Mutating a nanobody against a DUF4440 protein

A tyrosine on a helix, followed by valine and several charged residues, marks this site on a DUF4440 domain-containing protein from a Candidatus Melainabacteria bacterium. No binder here has been made or assayed, and all structures and outcomes are computed.

Target: MDTTTVQYEIQVLEDKLVEAELRPDPNFFQTYLDDNAIMVNEGNAAMMKDKVVAAHQPGAGPKFTRVEMFDMQIIDHGTAAVVVCNGEYEMPGKTHKLKFTRTWVKKPEGWRIVSGTVA

Starting nanobody: QVQLQESGGGLVQAGGSLRLSCAASGRTSDIFIIGWFRQAPGKEREFVATVLLKRGRTVYADFVKGRFTLSRDNAKNMVYLQMNSLKPEDTAVYYCGADGLNYTPKRIDDLEYWGQGTQVTVSS

Predicted structure:
Amino acid sequence: MDTTTVQYEIQVLEDKLVEAELRPDPNFFQTYLDDNAIMVNEGNAAMMKDKVVAAHQPGAGPKFTRVEMFDMQIIDHGTAAVVVCNGEYEMPGKTHKLKFTRTWVKKPEGWRIVSGTVA
Amino acid sequence: QVQLQESGGGLVQAGGSLRLSCAASGRTSDIFIIGWFRQAPGKEREFVATVLLKRGRTVYADFVKGRFTLSRDNAKNMVYLQMNSLKPEDTAVYYCGADGLNYTPKRIDDLEYWGQGTQVTVSS
């Protein structure tokens, strides 16, 4: 039965996302962001897919030595799943602590991120 | 390439235990995810338990309910599934599956490498 597989599928994708944040790797975001996805970082203008992909090109942003997501909750809504987690992003001499939400929607081609927030 | 070989299946009475083993060989450093799936006759293959190797995160299907434990021996490239409190509905061919880190759109259970499977039969 496939109803228990949402947790598995989303957890795998979330671990791939962590890897893509760390390397960085724009190809994850090119693939898994919906074309109409919107990302909101508190206090900043919302970012659409093209800006998110650009921000993950090598050299485009800070270089992290460790990225970790923890306390993750994956809430299954059938054709959608909501993820809430804490994150730590480490650079030399600094650690940033963040809180994330991400909404995944299952499309015919598979799961896609349609929305996310960072606080 | 990666080669996967399962062992440890067999016939057991309900309430019993089995330990499955998966030996990985070849370019095992490329594996991002490895674990266990099962397929009963006339049914689709379903997820049982996997480990996401970069973070060491183990994920279990809900039906496992603490009855199965995935473990591994990295030095020997072995992945194990300890199956306790077995029920007749656990009867299936159990497959070891693995995939590398990739972003090609495909189903999550569409893994690149599979073993040949090992039969587990649980009698009442």

Numbering is sequential along each chain, not by an antibody scheme. Mutations are always in the binder, and the parent sequence is the best design so far.

1. Q: The binder's Phe32 touches target Asp15 and Lys16, and its Lys54 touches target Glu19. Do tyrosine in place of Phe32 and phenylalanine in place of Lys54 reduce affinity? A: Yes, predicted affinity falls, and the parent stays. No reliable complex emerges. Losing a positive charge beside Glu19 may hurt, but either mutation could be responsible.

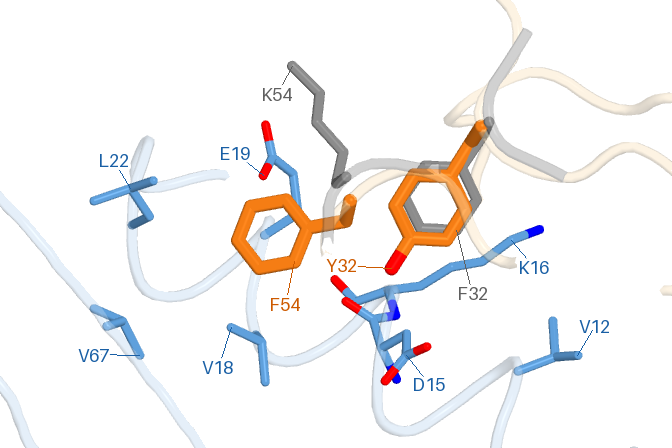
Tyr32 and Phe54 near target Asp15, Lys16 and Glu19, with old side chains gray, new ones orange and target residues blue. Throughout, dashed lines are the polar contacts of just the one model drawn; the discussion ignores those that don't recur across predictions.

2. Q: Leu52, in CDR2, rests on target Gln11, Val12 and Asp15. With isoleucine in place of Leu52, does the binder hold more tightly? A: Yes, modelled binding is tighter, and this becomes the parent. Ile52 itself touches only Asp15 here, but binder Arg55 gains a salt bridge to that aspartate. The different branching may let the loop settle better.

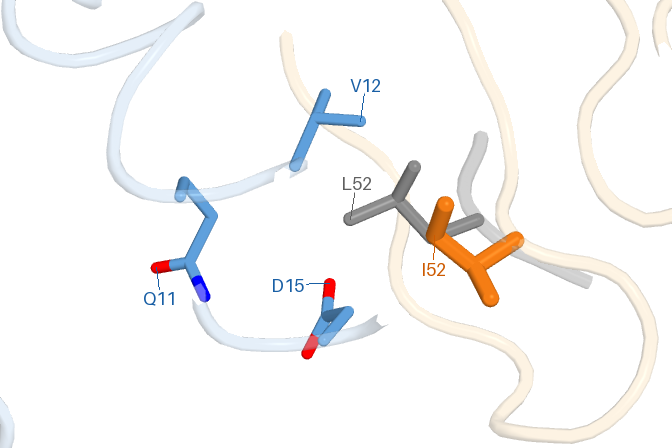
Isoleucine at 52 near target Gln11, Val12 and Asp15.

3. Q: Arg57 touches target Gln11 and forms a salt bridge with Asp15. Could lysine in place of Arg57 boost binding? A: No, predicted binding drops sharply, and the parent stays. The binder's placement becomes uncertain. Charge alone seems insufficient, perhaps because Asp15 needs arginine's reach and broad hydrogen-bonding tip.

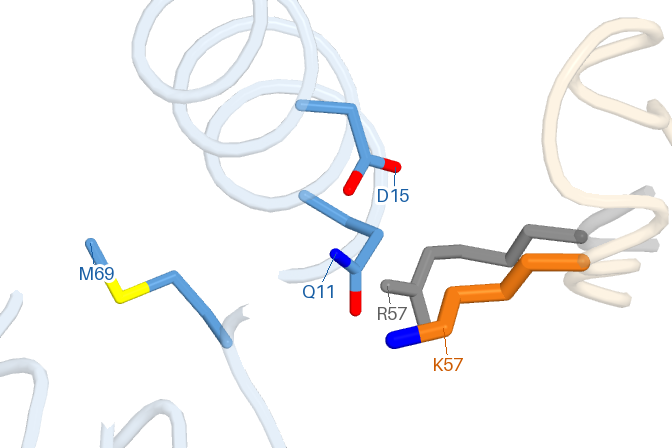
Lysine at 57 near target Gln11 and Asp15.

4. Q: Thr50 lies against target Tyr8, while Arg57 pairs with Asp15. Is the effect of arginine in place of Thr50, with histidine in place of Arg57, positive, negative or null? A: Strongly negative in the prediction, so the parent stays. No dependable pose appears. Histidine is short and mostly uncharged, and Arg50 may crowd Tyr8.

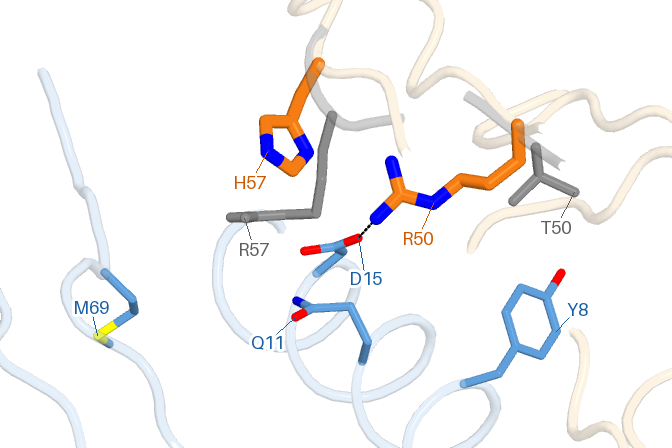
Arg50 and His57 near target Tyr8, Gln11 and Asp15.

5. Q: Arg57 pairs with target Asp15, and Leu101 touches target Lys16. Do histidine in place of Arg57 and phenylalanine in place of Leu101 reduce affinity? A: Yes, computed affinity falls steeply, and the parent stays. The docking is again uncertain. Losing Arg57 could suffice, so little is learned about Phe101.

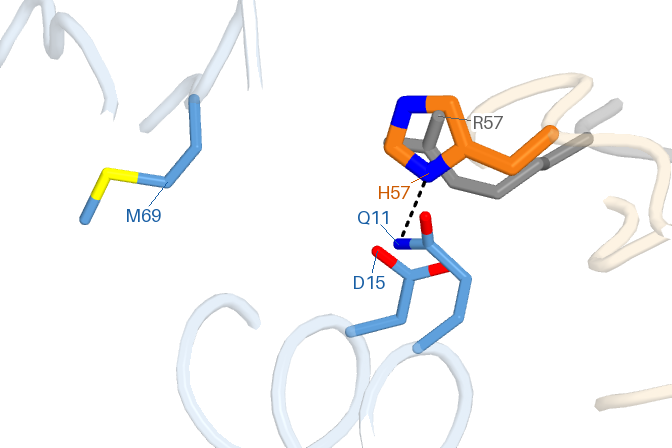
Histidine at 57 near target Gln11 and Asp15.

6. Q: Thr50 and Ile108 both touch target Tyr8. With isoleucine in place of Thr50 and phenylalanine in place of Ile108, is binding tighter? A: Yes, it is predicted to be tighter, and both carry forward. Ile50 stays on Tyr8, while Phe108 meets Tyr8 and Glu9 and adds a backbone hydrogen bond with Tyr8. More nonpolar cover for the tyrosine plausibly helps, though the credit cannot be divided.

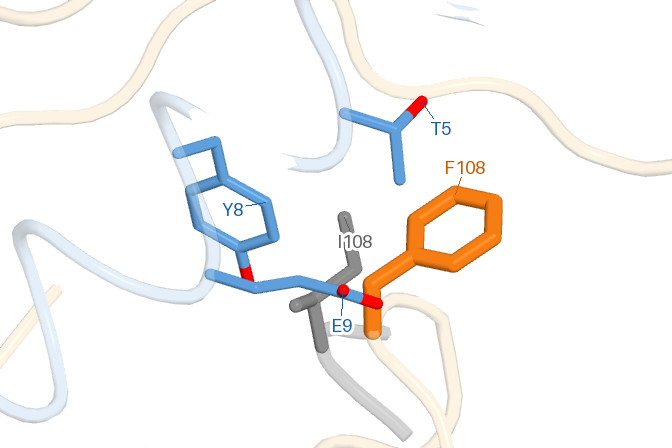
Phenylalanine at 108 near target Thr5, Tyr8 and Glu9.

7. Q: Lys54 and Arg57 form salt bridges with target Glu19 and Asp15, respectively. Could arginine in place of Lys54 and lysine in place of Arg57 boost binding? A: No, expected binding is far weaker, and the parent stays. Arg54 keeps its bridge, but Lys57 hydrogen-bonds to Gln11 and leaves Asp15. With trial 3, this points to position 57, although binder Arg55 also loses a bridge to Glu19.

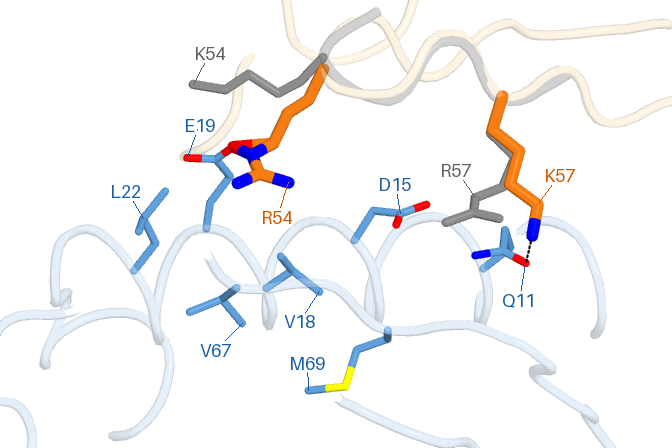
Arg54 and Lys57 near target Gln11, Asp15 and Glu19.

8. Q: Ile52 now sits against target Gln11, Val12 and Asp15. Is the effect of histidine in place of Ile52 positive, negative or null? A: Strongly negative by prediction, so the parent stays. No credible pose results. A flat, polar ring probably fits poorly where an aliphatic side chain meets Val12.

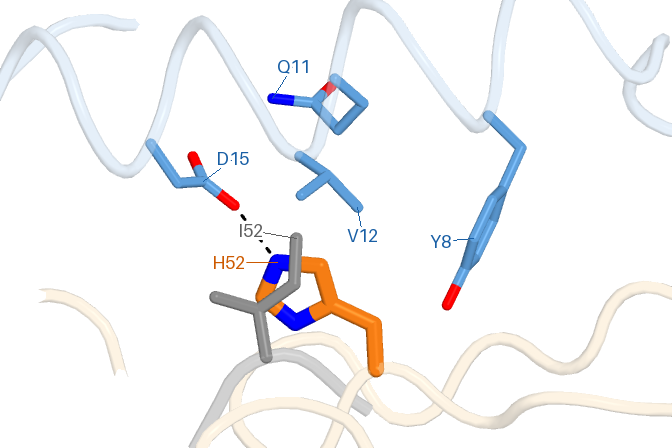
Histidine at 52 near target Gln11, Val12 and Asp15.

9. Q: Arg55 reaches target Val18, Glu19 and the Val67 backbone, while Arg57 pairs with Asp15. Do phenylalanine in place of Arg55 and threonine in place of Arg57 reduce affinity? A: Yes, modelled affinity decreases, and the parent stays. Phe55 lies on Asp15 and Val18, and Thr57 on Gln11. Both salt bridges vanish, and new binder framework contacts with target Thr3 apparently cannot compensate.

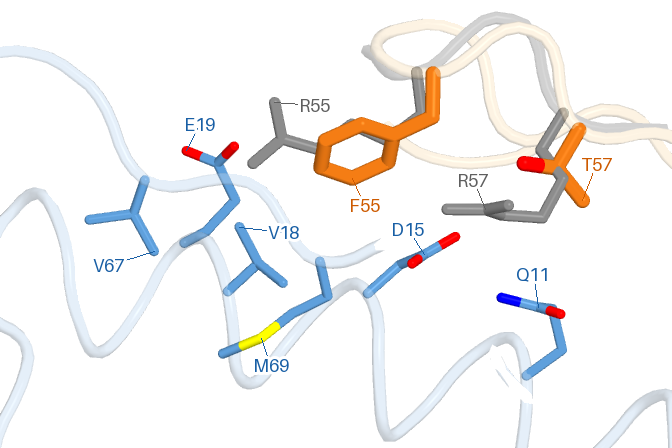
Phe55 and Thr57 near target Gln11, Asp15, Val18 and Glu19.

10. Q: Ile52 contacts target Gln11, Val12 and Asp15, while Asn102 grazes target Arg23 and Asp25. With tyrosine in place of Ile52 and leucine in place of Asn102, is binding tighter? A: No, it is predicted to be far weaker, and the parent stays. The binder finds no settled position. As in trial 8, a ring at 52 is the likely obstacle, though Leu102 may contribute.

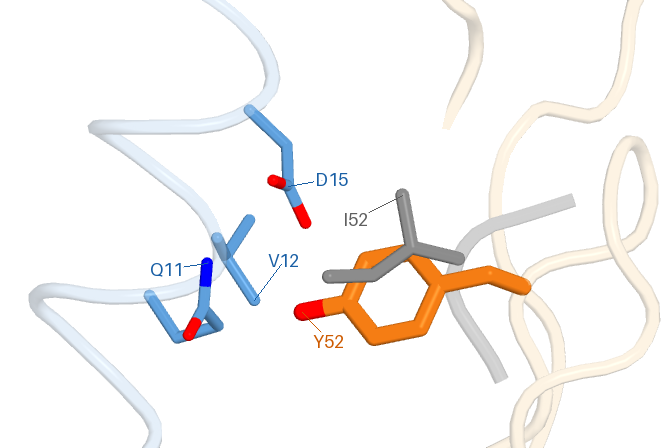
Tyrosine at 52 near target Gln11, Val12 and Asp15.

11. Q: Ile50 leans on target Tyr8. Could alanine in place of Ile50 boost binding? A: No, predicted binding stays about level, and the parent is kept. Ala50 hardly reaches Tyr8, and binder Phe108 loses its hydrogen bond there, but binder Ile33 gains contact with the tyrosine. Bulk at 50 seems dispensable, hinting that Phe108 mattered more in trial 6.

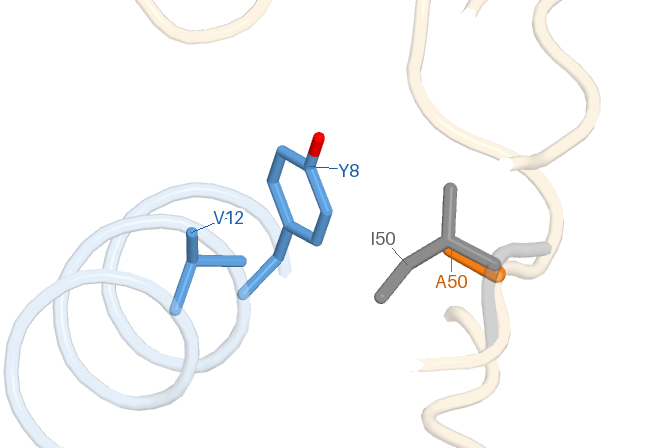
Alanine at 50 near target Tyr8 and Val12.

12. Q: Phe32 covers target Asp15, Lys16 and Glu19, and Thr104 touches target Tyr32. Is the effect of tryptophan in place of Phe32, with serine in place of Thr104, positive, negative or null? A: Negative, as computed, so the parent stays. Trp32 keeps the same partners, Ser104 hydrogen-bonds to target Tyr32, and binder Arg55 leaves Val18. These contacts do not clearly explain the loss.

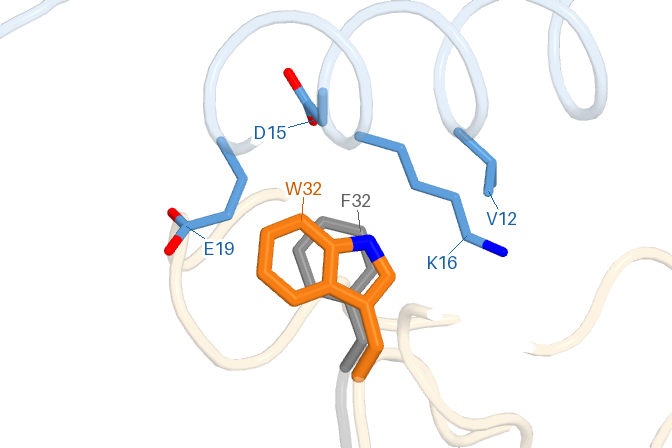
Tryptophan at 32 near target Asp15, Lys16 and Glu19.

13. Q: Phe32 lies across target Asp15, Lys16 and Glu19. Does methionine in place of Phe32 reduce affinity? A: Yes, predicted affinity drops greatly, and the parent stays. No trustworthy complex forms. A rigid phenyl ring may suit this stretch of helix better than a flexible chain or the larger rings tried earlier.

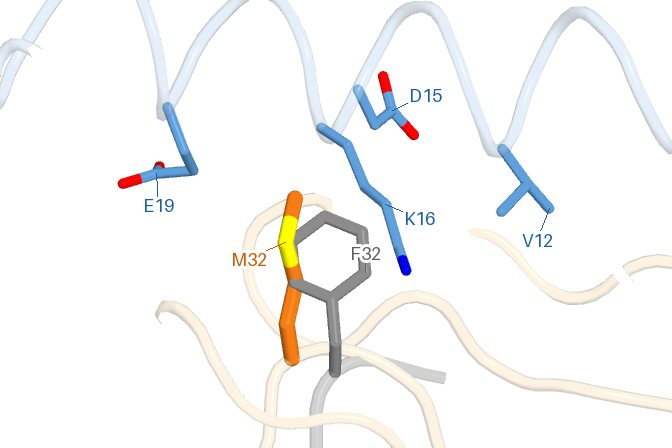
Methionine at 32 near target Asp15, Lys16 and Glu19.

14. Q: Lys106 brushes target Glu109 and Gly110, and Phe108 contacts target Tyr8 and Glu9. With phenylalanine in place of Lys106 and tryptophan in place of Phe108, is binding tighter? A: No, modelled binding is weaker, and the parent stays. Phe106 makes no lasting contact, while Trp108 keeps both partners but loses the backbone hydrogen bond. Extra bulk, or the charge lost near Glu109, could be responsible.

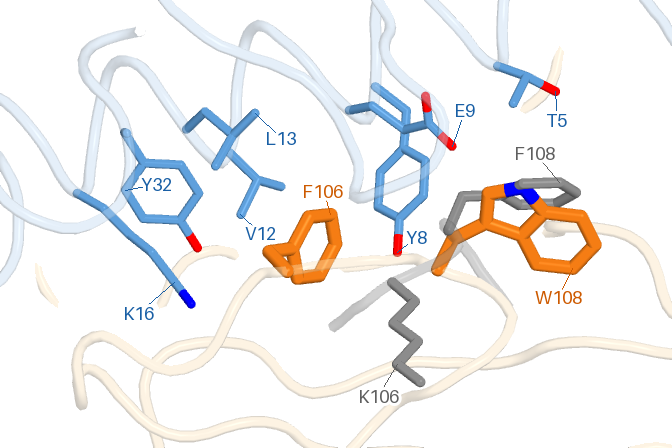
Phe106 and Trp108 with target Thr5, Tyr8 and Glu9.

15. Q: Ile33 touches target Val12, and Tyr103 makes a backbone hydrogen bond with target Lys16. Could asparagine in place of Ile33 and serine in place of Tyr103 boost binding? A: Yes, predicted binding improves greatly, and both join the parent. Asn33 stays on Val12. Ser103 keeps the backbone bond, adds another with target Tyr32, and bonds to Lys16 through its side chain. The binder's Gly100 backbone also engages Lys16. A smaller residue may let CDR3 close around this lysine, though neither mutation is tested alone.

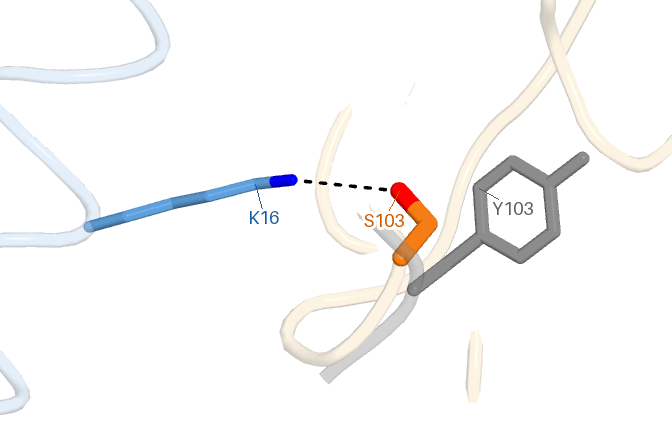
Serine at 103 near target Lys16.

16. Q: Lys54 forms a salt bridge with target Glu19, and Asn102 skims target Asp25. Is the effect of phenylalanine in place of Lys54, with tyrosine in place of Asn102, positive, negative or null? A: Strongly negative in the model, so the parent stays. Phe54 touches Val18 and Glu19, and Tyr102 touches Asp25 and hydrogen-bonds to Arg23. Losing the salt bridge and Ser103's side-chain bond to Lys16 probably outweighs these gains.

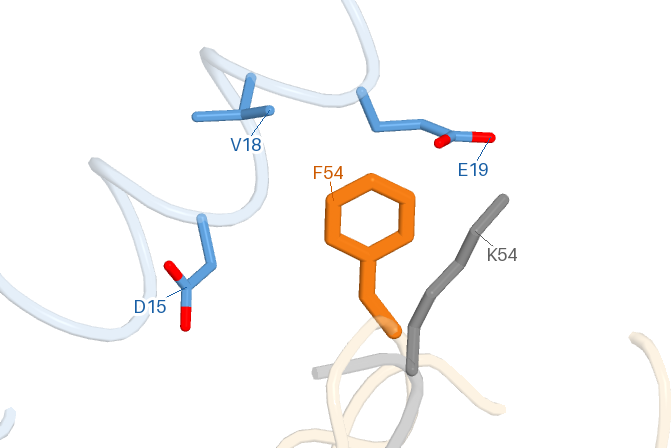
Phenylalanine at 54 near target Val18 and Glu19.

The best design comes from trial 15. It carries Asn33, Ile50, Ile52, Ser103 and Phe108, and is predicted to bind far better than the start.

Final nanobody: QVQLQESGGGLVQAGGSLRLSCAASGRTSDIFNIGWFRQAPGKEREFVAIVILKRGRTVYADFVKGRFTLSRDNAKNMVYLQMNSLKPEDTAVYYCGADGLNSTPKRFDDLEYWGQGTQVTVSS

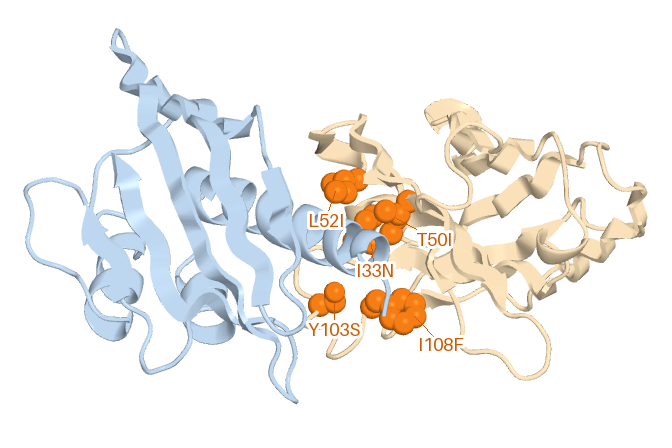
The final complex, with the target pale blue, the binder pale orange and side chains differing from the start as orange spheres.

The predictions favor a binder that follows the target's helix from Tyr8 to Glu19. Tyr8 takes nonpolar cover from binder Phe108 and framework Phe37, Phe47 and Val59, while position 50 tolerates alanine or isoleucine. Farther along, the models prefer isoleucine at binder position 52 against Val12, phenylalanine at 32 across Asp15 and Lys16, arginine at 57 for Asp15, and a positive charge at 54 for Glu19. Target Lys16 appears to want hydrogen bonds from CDR3, as in the design pairing Ser103 with Asn33.

The clearest things to avoid are replacing Arg57, even with lysine, putting a ring at 52, and putting methionine at 32. Larger rings at 32 or 108 and phenylalanine at 54 also fare poorly in the predictions, though only ever alongside other mutations.